# Mutating a helical minibinder against an M67 family peptidase

The starting design was an 85-residue minibinder with three helices, modelled against an M67 family peptidase from Nitrososphaerota.

Target, possibly one domain of the protein: MSEITLLITENQIDTLIRSTKEDFPNESCSLLLGSIVDDEYHVKVLKKMENKAQSEYSFHMDSDELMKVYKWASDNGLDVVGVYHSHSEGSNPSDTDLTFMKINPVIWLIYDVSKSTYRAFLLVQDCLKEIKIKISKD

Starting binder: MTEKEELFAFFAEQVIKFTDALIEEFPEDRNFIGGIAYALAEKLKSIVEEYEDVLEAYEKGMKEFGAFGKEIIEELRRRKRRREQ

In silico complex, binder last:
Amino acid sequence: MSEITLLITENQIDTLIRSTKEDFPNESCSLLLGSIVDDEYHVKVLKKMENKAQSEYSFHMDSDELMKVYKWASDNGLDVVGVYHSHSEGSNPSDTDLTFMKINPVIWLIYDVSKSTYRAFLLVQDCLKEIKIKISKD
Amino acid sequence: MTEKEELFAFFAEQVIKFTDALIEEFPEDRNFIGGIAYALAEKLKSIVEEYEDVLEAYEKGMKEFGAFGKEIIEELRRRKRRREQ
Repeated sequence: MSEITLLITENQIDTLIRSTKEDFPNESCSLLLGSIVDDEYHVKVLKKMENKAQSEYSFHMDSDELMKVYKWASDNGLDVVGVYHSHSEGSNPSDTDLTFMKINPVIWLIYDVSKSTYRAFLLVQDCLKEIKIKISKD
Repeated sequence: MTEKEELFAFFAEQVIKFTDALIEEFPEDRNFIGGIAYALAEKLKSIVEEYEDVLEAYEKGMKEFGAFGKEIIEELRRRKRRREQ
């Protein structure tokens, strides 16, 4: 039985971190789109989202823009694989993150700006699990 | 917990129940339903944060939930019909 894994490329990670640095001190948000095959979450497309909160301590995405992206993804045969966002400090999901993870249980990739580290999480049967990240070249 | 925090928790619970019902009826759209449920929750959170009066936020939120839900059910029915053709 394979371990649940987020598969993402070096270039995709670099893009997310670059977006985080550009948006700093505001939190950065992106959708991770691709395919889910068994326990493997393959990231193929990054969709950067505007943080409507304009805040260092929270993010808030526009509902209409989310709907447009999700419909586009579905029309193009892409799954929602996960959600990326940055925290000024810490890589654990917030209470707000957990609420949204309960609504949409996909992978949450969280970047800790203060430590320049990232971790991935998935809510499985109300249990928060840390997810292995497999980074490939290209 | 503030009144606004309690209101959003109530809305989130309703979204989860709605999502479960949609997945039961449209299992082939599970991933899509999760995404649109997230979008609905974001809209409801925005409404809770926008209105100072909790009753007004509740009324606006429930109205938006109803309109959004109707649109989503219609979309899911269209997708199912397309698969059956």

Binder helix 2 supplied most of the interface, with F32 against the target's Y70, K71 and S74, and Y38 among its M61, L66, F100, N104 and W108. Helix 1 lay along target T99, F100 and I103, while helix 3 reached target M67 and S74.

All structures and binding effects here are computed and would need experiments to confirm them. Each design was made from, and compared with, the best so far: the incumbent.

## G35M and R79Y

Predicted affinity fell sharply with G35M and R79Y. In helix 2, methionine pushed in against target L31, Y70 and V80, where glycine had made little contact. In helix 3, tyrosine traded arginine's hydrogen bond to target S74 for contact with Y70 and K71. Crowding around Y70 is plausible, though neither mutation was tested alone.

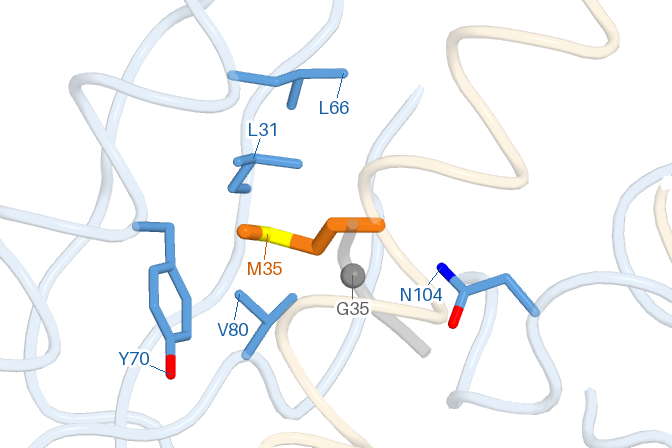
G35M near target L31, Y70 and V80, with the old side chain in gray, the new one in orange and target residues in blue. In every panel, a dashed line is a polar contact in that particular model; the text counts only contacts that most of the models share.

## F32L

F32L left predicted affinity about level, so the incumbent stayed. Leucine lost touch with target K71 but still covered Y70 and S74, suggesting that an aliphatic side chain could do the ring's job.

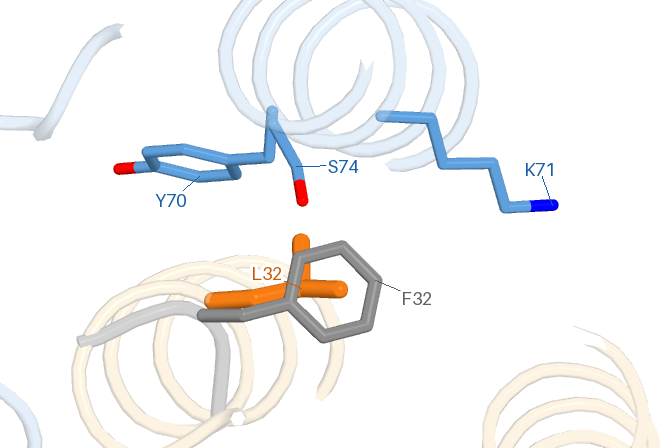
F32L beside target Y70, K71 and S74.

## V15M

The V15M design underperformed in silico. Both side chains met target I103 from helix 1, but binder Y38 lost target L66, and binder A39 lost its backbone hydrogen bond to target S63. The longer methionine may have shifted the binder's seating.

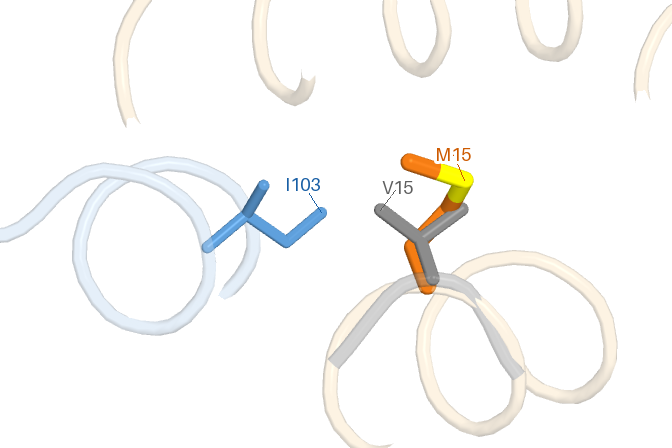
V15M next to target I103.

## F32K and Y38L

Together, F32K and Y38L brought a large fall in predicted affinity. Lysine made no lasting contact, perhaps disfavored by the like charge of target K71. Leucine retained target L66 and F100 but missed M61, N104 and W108. Two hydrophobic patches were weakened at once, so the blame cannot be divided.

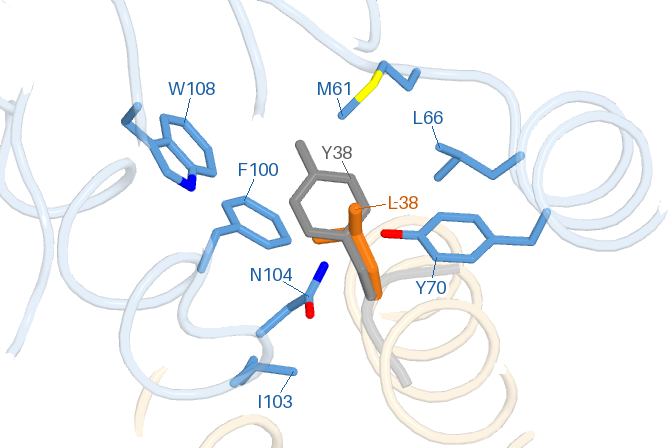
Y38L among target M61, L66, F100, N104 and W108.

## Y38M

With Y38M, predicted affinity held steady, and the mutation was not adopted. Methionine reached the same target residues as tyrosine, including N104 and W108. Nonpolar reach seemed to matter more here than a ring or hydroxyl.

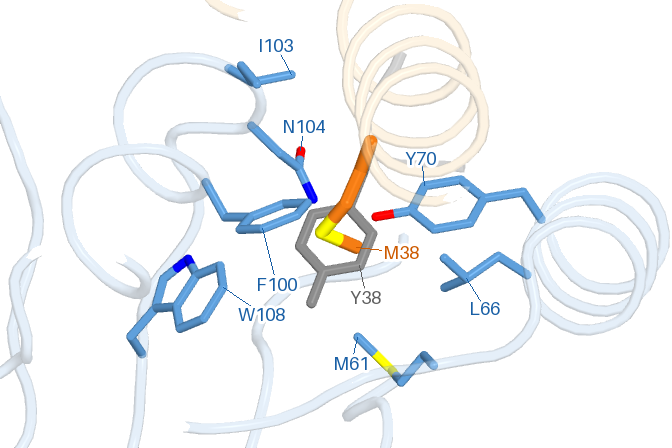
Y38M among target M61, L66, F100, N104 and W108.

## A37L and F68H

Pairing A37L with F68H lowered predicted affinity. Leucine in helix 2 only grazed target I103, as alanine had. In helix 3, histidine merely brushed target D64 and M67, whereas phenylalanine had rested against M67. Losing that nonpolar cover may have contributed.

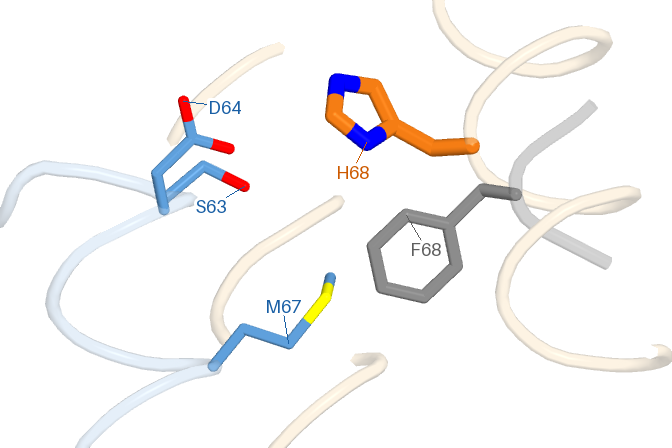
F68H near target S63, D64 and M67.

## A12P and L40I

A12P with L40I underperformed badly in silico. Proline touched target T99, but binder F8 lost T99 and F100, and binder V15 lost target I103. Isoleucine gave up leucine's faint contact with target S63. Proline cannot donate a backbone hydrogen bond and may have distorted helix 1, though its effect was not isolated.

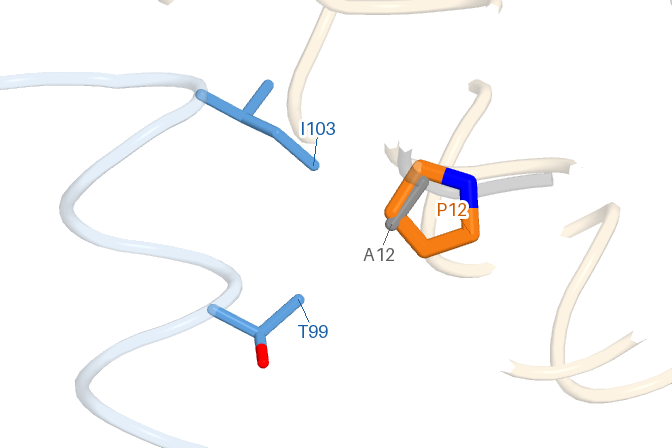
A12P near target T99 and I103.

## T19Y

Predicted affinity fell with T19Y in helix 1. Threonine had not engaged the target, and tyrosine only skimmed its I103 and P105. Meanwhile, binder N31 and F32 lost packing against target V80 and S74, respectively. The ring apparently added bulk without finding a useful partner.

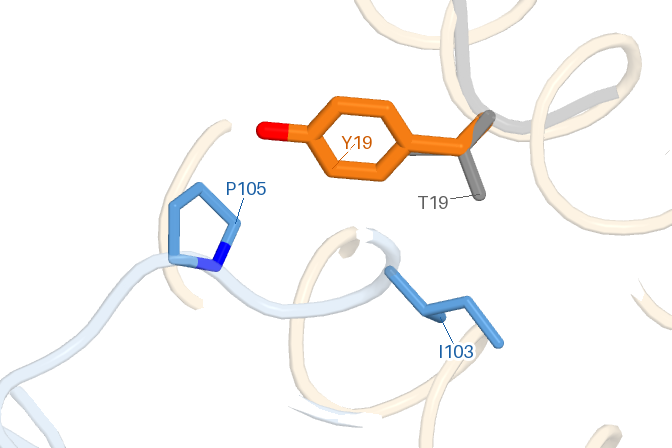
T19Y beside target I103 and P105.

## A37I and L40M

Combining A37I and L40M sent predicted affinity steeply down. Isoleucine met target I103 more fully than alanine had, while methionine lost leucine's marginal contact with target S63. The contacts do not explain so large a fall, and disturbed packing within the binder is only a guess.

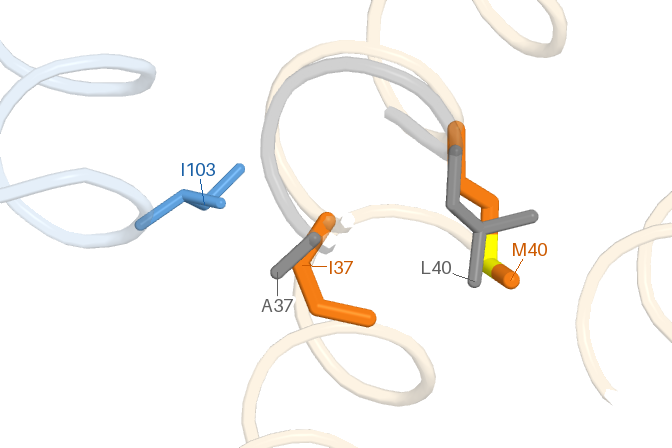
A37I and L40M, with target I103.

## E42K

E42K underperformed the incumbent in silico. Glutamate in helix 2 had hydrogen-bonded to target H60 and lain against M61, L66 and F100. Lysine kept M61 and F100 and reached F59, but left H60 and L66. A long cationic side chain may suit this partly hydrophobic spot poorly.

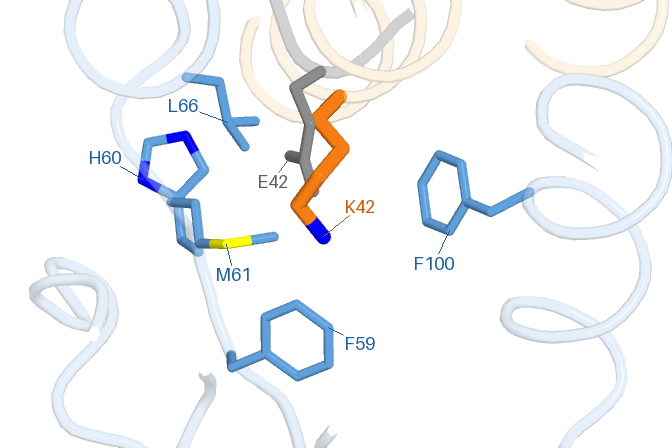
E42K among target F59, H60, M61, L66 and F100.

## T19R and E42Q

Predicted affinity rose with T19R and E42Q, and this design became the incumbent. Unlike threonine, arginine hydrogen-bonded to the backbone of target K102 and I103, at a helix end where exposed carbonyls can welcome a positive donor. Glutamine preserved the bond to target H60 and contact with L66 and F100, but lost M61. Either mutation, or both, could account for the gain.

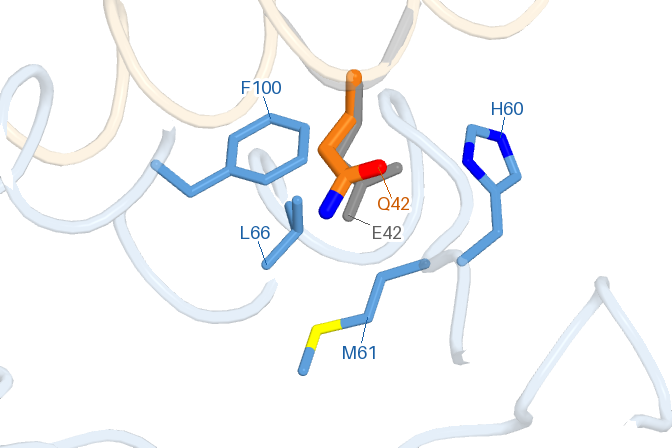
E42Q beside target H60, M61, L66 and F100.

## R79E

R79E made no appreciable difference to predicted affinity and was set aside. The incumbent's arginine had a hydrogen bond to target S74 and a salt bridge to D75. Glutamate paired with target K71 instead, so one ionic contact may have offset another.

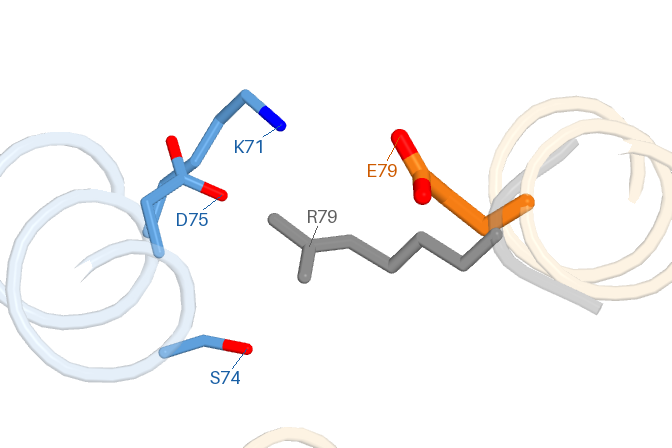
R79E near target K71, S74 and D75.

## A39H

Introducing A39H in helix 2 reduced predicted affinity. Histidine hydrogen-bonded to the backbone of target S63 and still met M67, but lost alanine's contact with L66. Binder Q42 also lost packing against target H60 and L66, suggesting that the larger side chain held the helices apart.

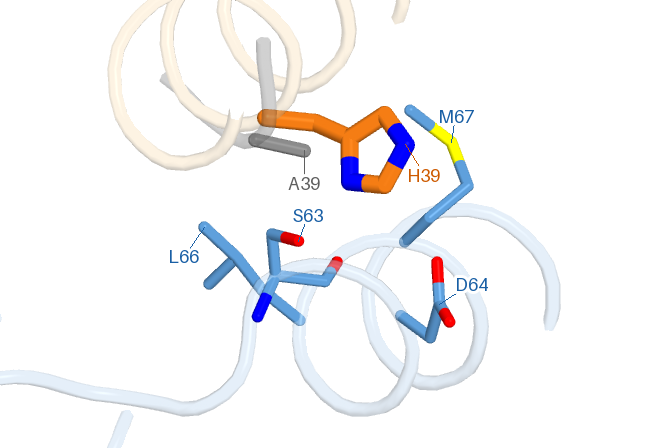
A39H among target S63, D64, L66 and M67.

## Q42T

The Q42T design performed about as well as the incumbent in silico and did not replace it. Threonine retained only target L66, giving up H60 and F100. The H60 hydrogen bond thus looked dispensable, making its loss an unlikely sole explanation for the lysine result.

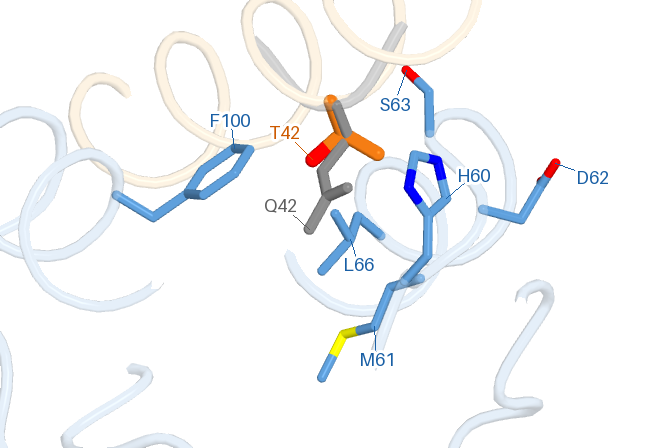
Q42T near target H60, L66 and F100.

## I72W

I72W outperformed the incumbent in silico and was carried forward. Isoleucine in helix 3 had by then only grazed target M67, whereas tryptophan settled against it. A broad aromatic face suits methionine, which may explain the gain. The hydrogen bond to target S63 also passed from binder A39 to binder K43.

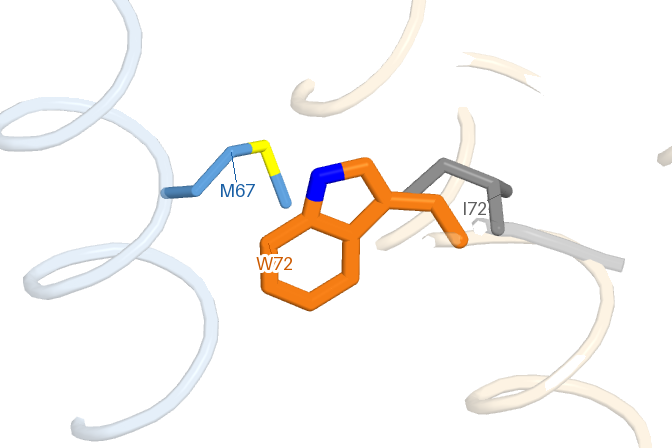
I72W against target M67.

## E6R

Predicted affinity was essentially unchanged by E6R, and glutamate stayed. Neither side chain engaged the target from this helix 1 position, consistent with a charge reversal away from the interface.

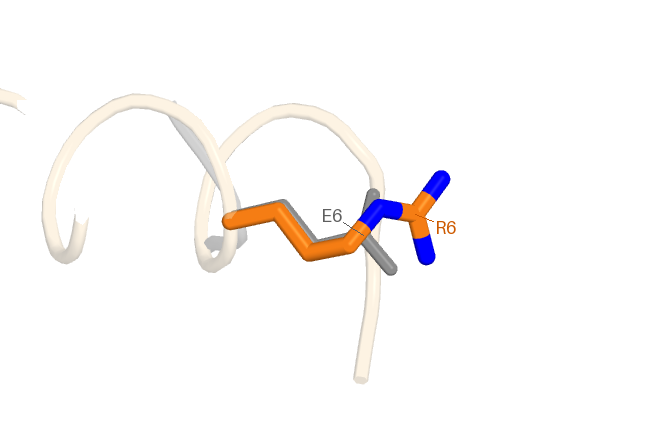
E6R, with no target residue close enough to draw.

## R79S

R79S roughly tied the incumbent in silico and was not kept. Serine lost the bonds to target S74 and D75, while binder E75 formed a salt bridge with target K71. That may have compensated, or these polar contacts may have been worth little.

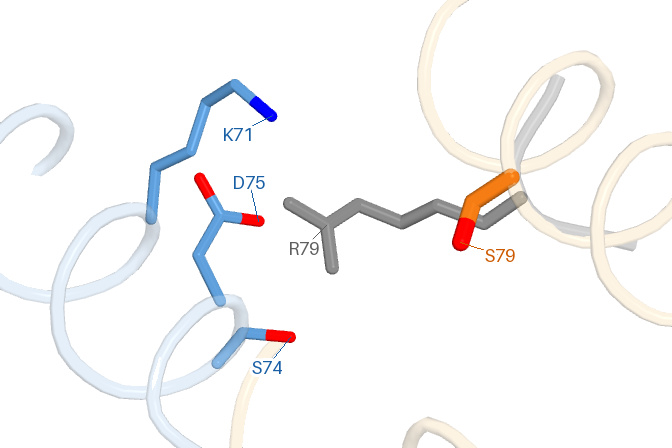
R79S near target K71, S74 and D75.

## F32N

With F32N, predicted affinity dropped. Asparagine gained a hydrogen bond to target S74 but surrendered phenylalanine's packing against M67, Y70 and K71. Since leucine had been tolerated, lost hydrophobic contact is a likelier cause than lost aromaticity.

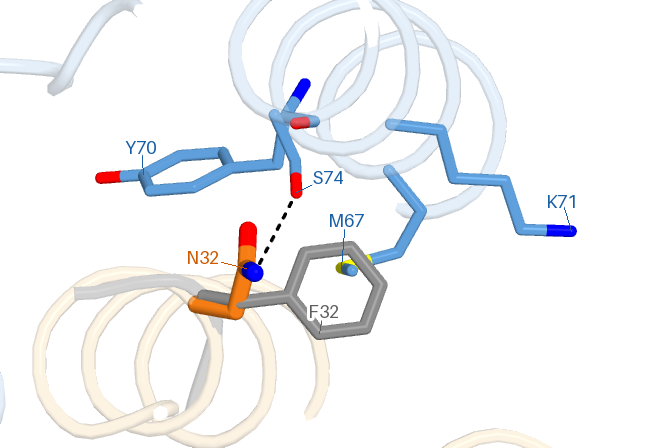
F32N beside target M67, Y70, K71 and S74.

## F32Q and G35A

The design carrying F32Q and G35A underperformed in silico. Glutamine only skimmed target Y70 and S74, while alanine met Y70 more closely than glycine had. The result fits a nonpolar preference at binder position 32, but alanine's share is unknown.

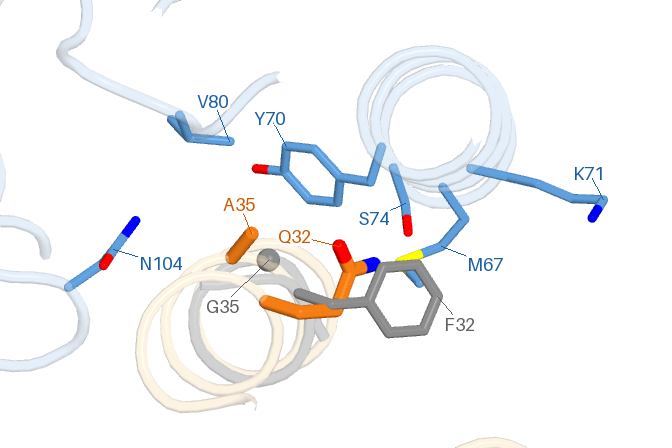
F32Q and G35A near target M67, Y70, K71, S74 and V80.

## The best design

The best design carried T19R, E42Q and I72W. It far outperformed the start in silico, and its interface was predicted with confidence.

Final binder: MTEKEELFAFFAEQVIKFRDALIEEFPEDRNFIGGIAYALAQKLKSIVEEYEDVLEAYEKGMKEFGAFGKEWIEELRRRKRRREQ

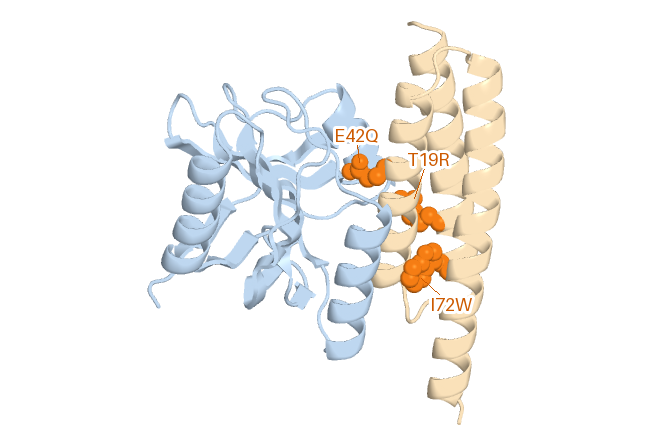
The final complex, with the target in pale blue, the binder in pale orange and side chains that differ from the start as orange spheres.

## What this target wants

The predictions favor hydrophobic coverage from helix 2: phenylalanine or leucine at binder position 32 against target Y70, and tyrosine or methionine at 38 reaching L66, F100 and W108. Target M67 was best served by binder W72 alongside F68, while binder F8 and I16 covered the target helix bearing F100 and I103.

Among polar residues, the predictions favor binder R19 bonding to the backbone of target K102 and I103, at least when paired with Q42. Threonine also served at binder position 42, and positions 6 and 79 tolerated charge reversal.

The models argue against polar side chains at binder position 32, and against M15, Y19, H39 and K42. Enlarging G35 or A37, replacing L40 or F68, and putting proline in helix 1 also call for caution, although each was tested only alongside another mutation.